User: The target is a bacterial co-chaperone DjlA N-terminal domain-containing protein: MGIKTKTIAPFIAAAATAQGAYDEIAQECVADLAEELELNDLQKEVEAAFKKIEKLSDDDFDAYLEEAAKAVKAGEKEATLLISLQVLASDGVITADEMENYFAFAELLGIDDEKASELFDDFVEEADDLEIEA
The starting binder is this nanobody: EVQLVESGGGVVQPGRSLRLSCAASGFFISNWAVHWVRQAPGKGLEWIGNIDHDGGTDYNPSLKSLVTISRDDSTNTLYLQMNSLRAEDTAIYYCARPLGFRKDSGLNFAYWGKGTLVTVSS

A model of the two together, with the target as the first chain:
Amino acid sequence: MGIKTKTIAPFIAAAATAQGAYDEIAQECVADLAEELELNDLQKEVEAAFKKIEKLSDDDFDAYLEEAAKAVKAGEKEATLLISLQVLASDGVITADEMENYFAFAELLGIDDEKASELFDDFVEEADDLEIEA
Amino acid sequence: EVQLVESGGGVVQPGRSLRLSCAASGFFISNWAVHWVRQAPGKGLEWIGNIDHDGGTDYNPSLKSLVTISRDDSTNTLYLQMNSLRAEDTAIYYCARPLGFRKDSGLNFAYWGKGTLVTVSS
């Protein structure tokens, strides 16, 4: 896994923000990701990114994510998107707002809607207890 | 490239109905919230309503009884059905899409169509 903590932390923090807050459920999801990806500093970097995001205006937040997306290497874009989706889904529900966030992250990463939809469908099919809010 | 193209505008008599279309490309309309907005001559922008990815609709309370938003996923097209048109419904009608990862405080959408003019006149 070639993914770097500083590269993915902004997307994880943005996904946690979309879920509602960087709460205990989101923090446990990040801890599990840190272990799975062997990224020892992930929790620290995500917390720092989250605190930065809290202070940003809407326009500055957009710019922050646009710059973060540019730092993601071409071969890491799909993995970054799927990691953000795991965070969005961490409470067992993907809301309408979270689904829109997912496609917005994909767009920033240069992943078209067809591919992003395929990745989303595969993620949902493999999930045991995930609810898509209607 | 994200594009939105409105059509179906024109001159229509008071009391008649009209359906506007918005052809979307560069994204699947079923994955996004997409909005209708209008601007009457000399007036500001007025939000009409939206349709979410799950097909749920939300409307401006002042227009709710007059309009219906729907979509056709197979043609990637958004629709605005307007009934019992009045002279005050004369406006340029736009479809618009947000960026998707921030809460919007109003009509600050990332993508807009060129608009289609509806004139309600005898």
How does it sit on the target?

Reply: It has no reliably predicted placement. Every structure and binding effect discussed here is computed, not measured. Residues are numbered sequentially along each chain, not by an antibody scheme.

User: The first step is K103A in the binder's CDR3, where the lysine has no dependable contacts. Will it let the binder engage the target more strongly?

Reply: No, about as strongly, by prediction. A103 makes no consistent contact with the target, and K103 stays.

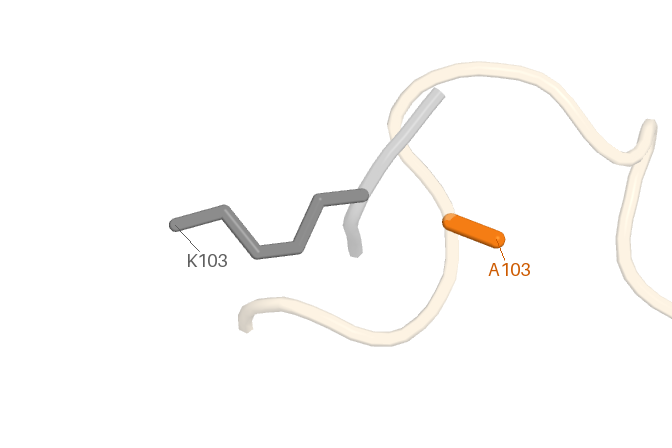
K103A, with the old side chain gray and the new one orange; target residues, blue in close-ups, are too distant to appear here. These views use one predicted model apiece and draw its polar contacts as dashes; the text follows the consensus of the predictions, so the two can differ.

User: Is N31R, in CDR1, a downgrade from the start?

Reply: Yes, a predicted downgrade. Neither version has a trustworthy pose, so contacts cannot explain why.

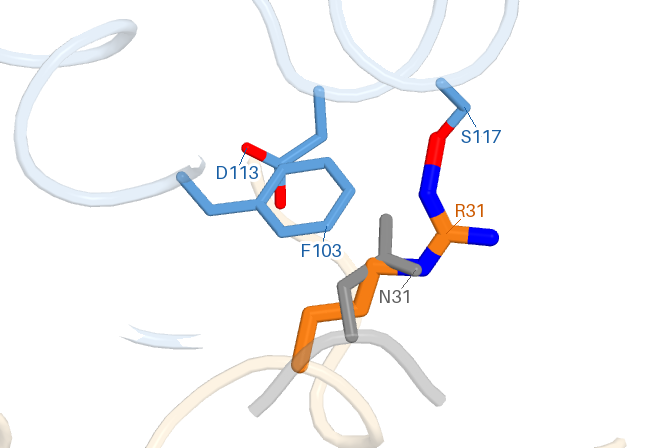
N31R beside target F103, D113 and S117.

User: Can R97N, in CDR3, out-bind the start?

Reply: No, it is predicted to fall short, and its placement remains uncertain.

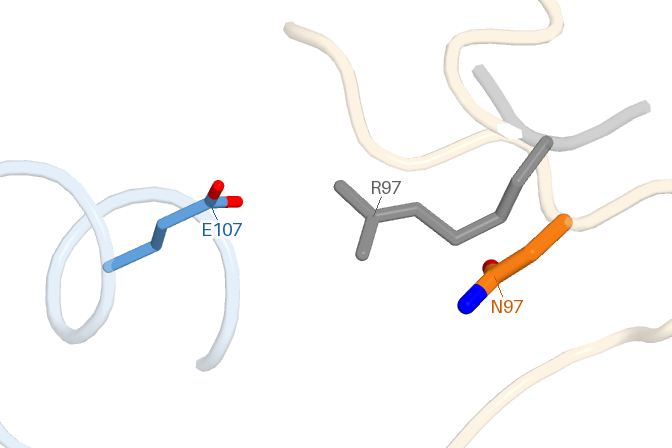
R97N beside target E107.

User: Will R97K, which keeps the charge, strengthen binding?

Reply: No, modelled binding is weaker, again without a settled pose. Positive charge alone seems insufficient here.

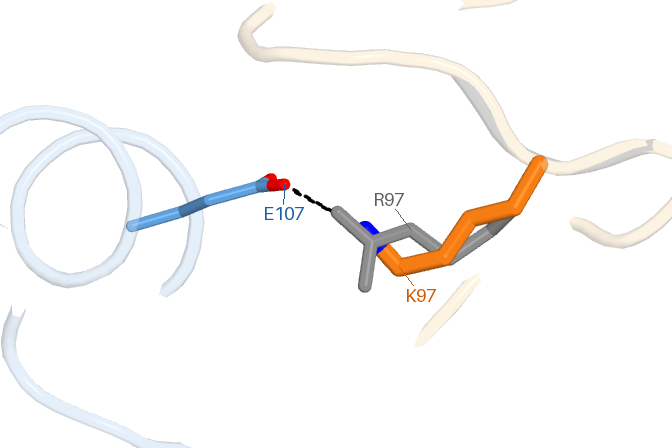
R97K near target E107, with the old binder laid onto the new pose.

User: Should N31L, a hydrophobic replacement in CDR1, count as a downgrade?

Reply: Yes, it is computed to be one. There is no reliable interface to suggest a cause.

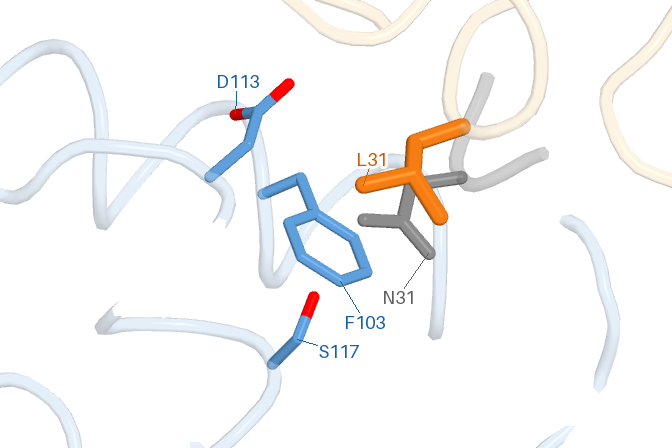
N31L beside target F103, D113 and S117.

User: Can the aromatic replacement R97Y out-bind the start?

Reply: No, it is expected to fall short, with its pose unresolved. R97 stays.

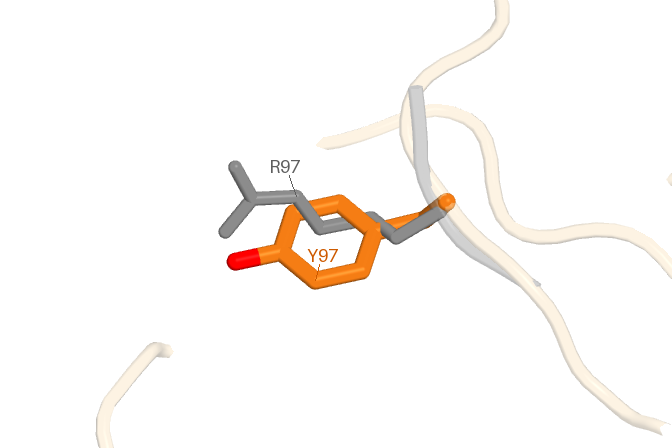
R97Y, with the old binder laid onto the new pose and no target residue close enough to draw.

User: Will F101K, trading a CDR3 ring for a charge, tighten the hold?

Reply: No, the predicted hold is weaker. The placement is too uncertain to say why.

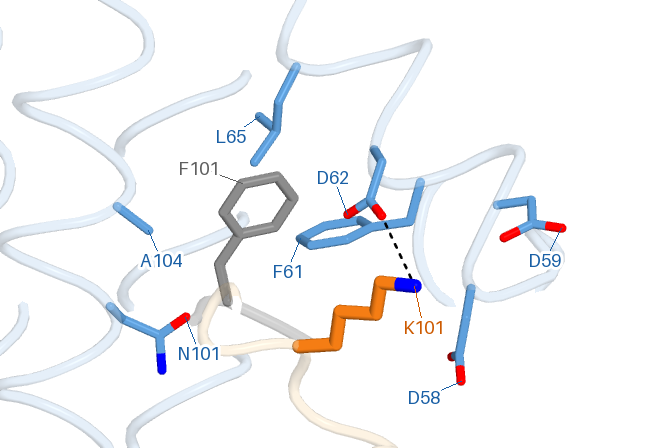
F101K among target residues including F61, D62, L65 and A104.

User: Is H53A, which shrinks a CDR2 side chain, a downgrade?

Reply: No, a predicted upgrade, and it becomes the best design so far. The binder now takes a defined pose, with A53 resting against target E100 and hydrogen-bonding to it through the backbone. Histidine may be too bulky for this close approach.

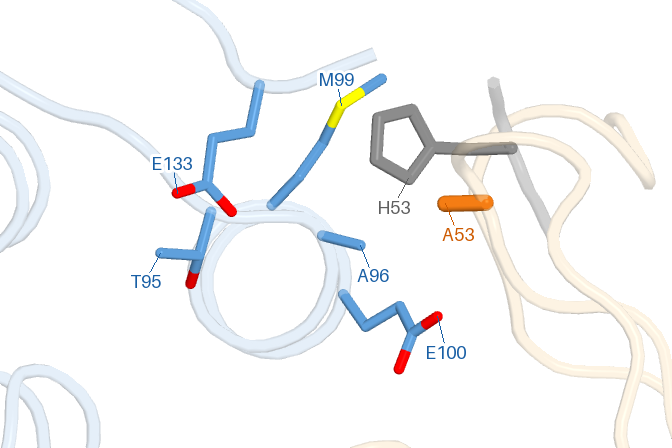
H53A among target T95, A96, M99, E100 and E133.

User: With A53 carried forward, F28 in CDR1 lies against target D113 and E114, its backbone hydrogen-bonded to D113. Can F28L out-bind this design?

Reply: No, it falls short in the prediction. Leucine keeps the same contacts, so they do not explain the loss. The broader ring may simply cover that surface better.

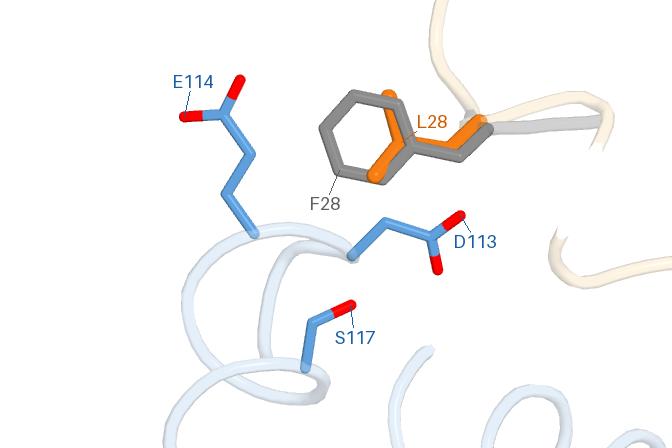
F28L beside target D113, E114 and S117.

User: Binder N31 touches target F103 and hydrogen-bonds to S117. Will N31V engage the target more strongly?

Reply: No, far less strongly, as modelled, and the defined pose is lost. Valine's side chain cannot hydrogen-bond, and its branching may fit poorly.

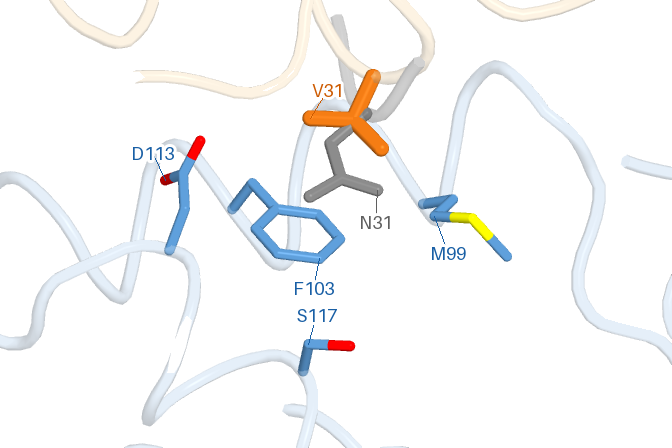
N31V beside target M99, F103, D113 and S117.

User: Binder R97 now forms a salt bridge with target E107. Is R97N a downgrade in this setting?

Reply: Yes, a large predicted downgrade, leaving no dependable pose. Asparagine is short and neutral. Since lysine and tyrosine also fare worse in the starting design, arginine's reach and charged guanidinium group probably both matter.

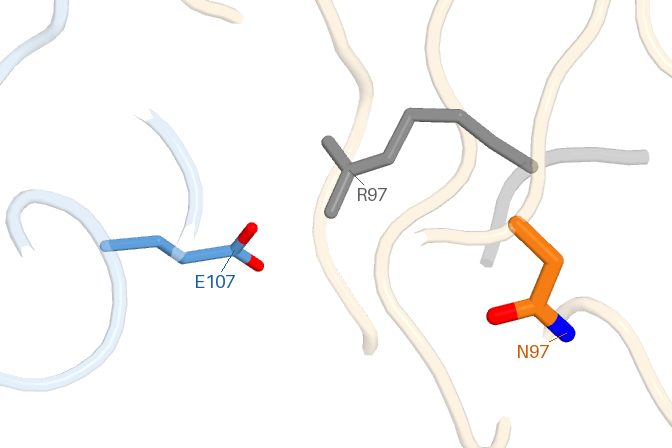
R97N beside target E107.

User: Binder F101 sits against target F61, L65, A104, F105 and L108. Can F101L out-bind the best design so far?

Reply: Yes, it is predicted to, and L101 is carried forward with A53. Leucine keeps those contacts and adds target D62. It probably fits this largely hydrophobic patch between helices better than a rigid ring, whereas the earlier lysine would be costly to bury there.

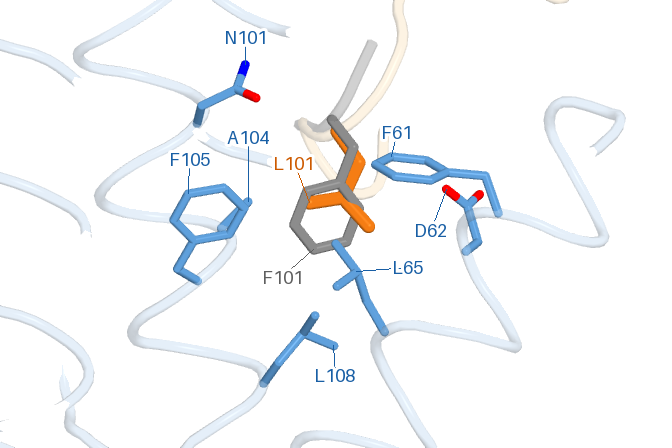
F101L among target F61, D62, L65, N101, A104, F105 and L108.

User: R102 in CDR3 contacts target F61, forms a salt bridge with D58, and hydrogen-bonds to the backbones of I53 and L56. Will R102L strengthen binding?

Reply: No, computed binding is far weaker. L102 touches target A14, A18, F61, N101 and F105, with a backbone hydrogen bond to N101, but arginine's polar links are gone. Binder G100 and Y111 also lose their hydrogen bonds to target N101 and E107, respectively. The new packing apparently cannot compensate.

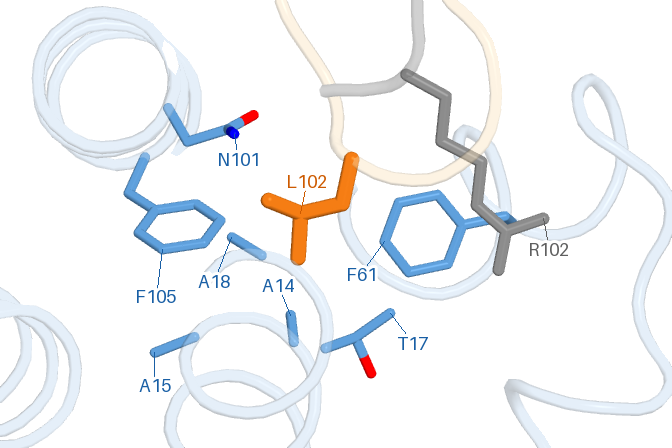
R102L among target residues including A14, A18, F61, N101 and F105.

User: Binder N31, still against target F103, now hydrogen-bonds to both D113 and S117. Is N31W a downgrade?

Reply: Yes, a large one by prediction. Tryptophan keeps target F103 and S117 and reaches M99, but loses the D113 bond. Binder A53 also loses its hold on target E100, suggesting that the bulky ring displaces CDR2.

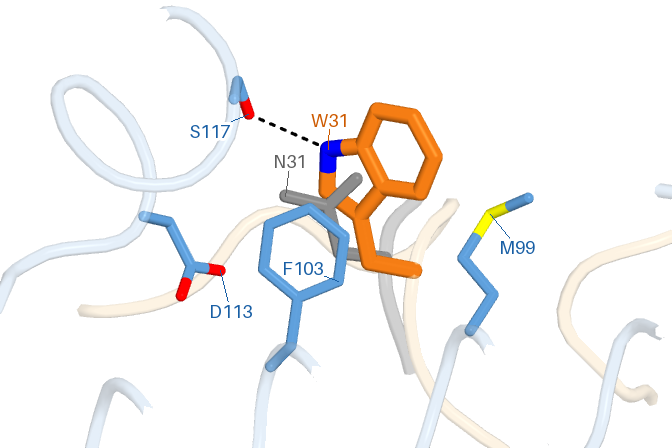
N31W beside target M99, F103, D113 and S117.

User: G100 in CDR3 makes a backbone hydrogen bond to target N101. Can G100I out-bind the best design so far?

Reply: No, it is expected to fall far short. Isoleucine touches target F61 and L108, but the hydrogen bond disappears. Binder L99 gains contact with target L108, while binder L101 loses D62 and L108. The added bulk probably shifts the loop.

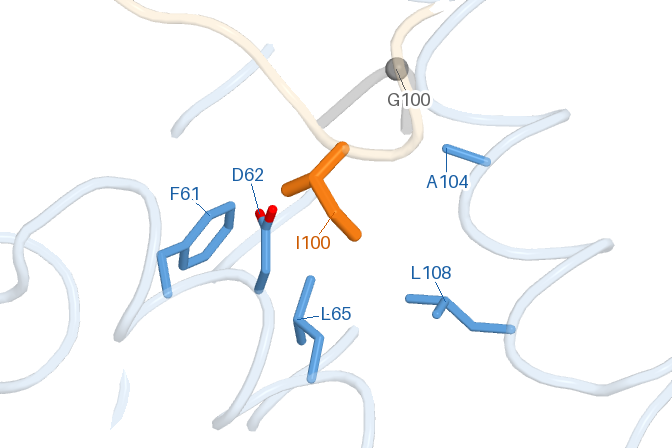
G100I among target F61, D62, L65, A104 and L108.

User: F27 in CDR1 only grazes target D113. Will F27H let the binder engage more strongly?

Reply: No, much less strongly in the prediction. Histidine also just brushes D113, but binder N31 and G100 lose their hydrogen bonds to the target. Phenylalanine may support the shape of the binding loops.

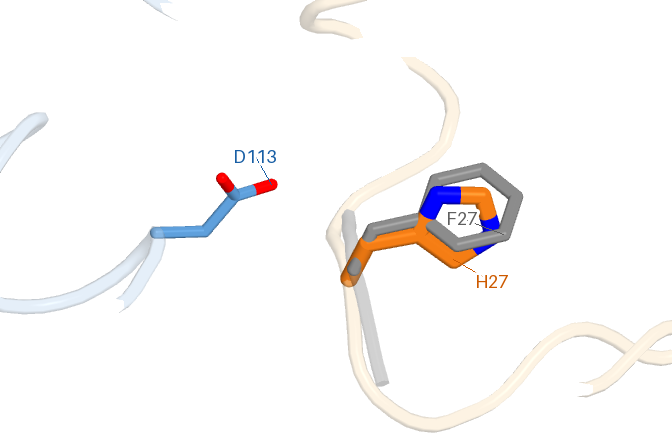
F27H near target D113.

User: D54 in CDR2 rests against target A96 and A134. Should D54L be considered a downgrade?

Reply: No, it is a large predicted upgrade and is kept. Leucine retains both contacts and adds target I132 and E133. Binder D52 now meets target A96, and binder A53 meets M99, although binder Y111 loses its hydrogen bond to E107. Leucine likely helps by supplying nonpolar packing and removing a negative charge near an acidic surface.

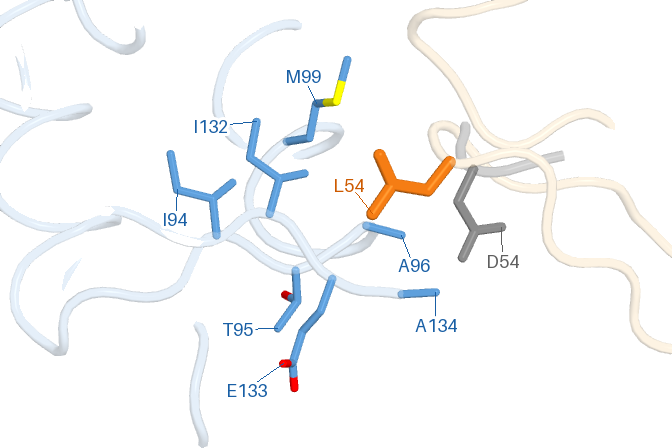
D54L among target residues including A96, M99, I132, E133 and A134.

User: Can G100A, adding just a methyl group to the glycine that bonds to target N101, out-bind that design?

Reply: No, it falls far short as modelled. A100 loses the bond and only skims target D62. Binder L101 loses target L108, and binder R102 loses its salt bridge to D58. Together with G100I, this suggests that the loop needs glycine's small size or backbone freedom.

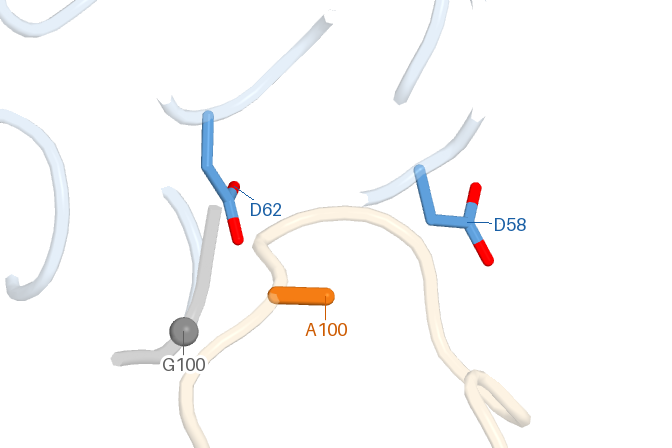
G100A near target D58 and D62, with the old binder laid onto the new pose.

User: Which design is best overall?

Reply: The one carrying H53A, F101L and D54L. It is predicted to bind far better than the start, with a confidently modelled interface.
Its sequence is: EVQLVESGGGVVQPGRSLRLSCAASGFFISNWAVHWVRQAPGKGLEWIGNIDALGGTDYNPSLKSLVTISRDDSTNTLYLQMNSLRAEDTAIYYCARPLGLRKDSGLNFAYWGKGTLVTVSS

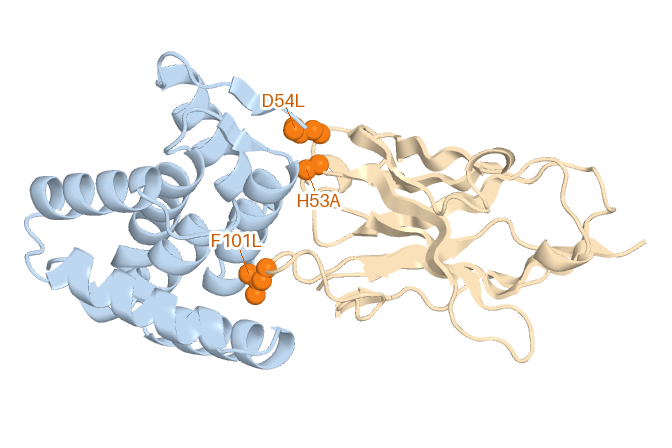
The whole final complex, with the target pale blue, the binder pale orange and the side chains that differ from the start as orange spheres.

User: What does this target want from a binder?

Reply: The predictions favor hydrophobic packing flanked by positive charges. In CDR3, that means leucine at 101 against the target's patch of F61, L65, A104, F105 and L108, glycine at 100, and arginines at 97 and 102 for target E107 and D58. Binder K103 pairs with target D97, though its value is unclear, since alanine ties with it in the starting design.

In CDR2, they favor a small residue at 53, with its backbone against target E100, and leucine at 54 beside target A96 and I132. In CDR1, they favor phenylalanines at 27 and 28, and asparagine at 31 for target D113 and S117. Binder W32 also covers target F103, A104 and E107, but no replacement tests it.

They weigh against giving binder position 100 a side chain, putting lysine at 101, replacing either arginine, or trading the compact polar group at 31 for a bulky or greasy one. Extra packing tends not to pay when it costs several polar links, and even a residue at the fringe of the interface, like binder F27, can be costly to change.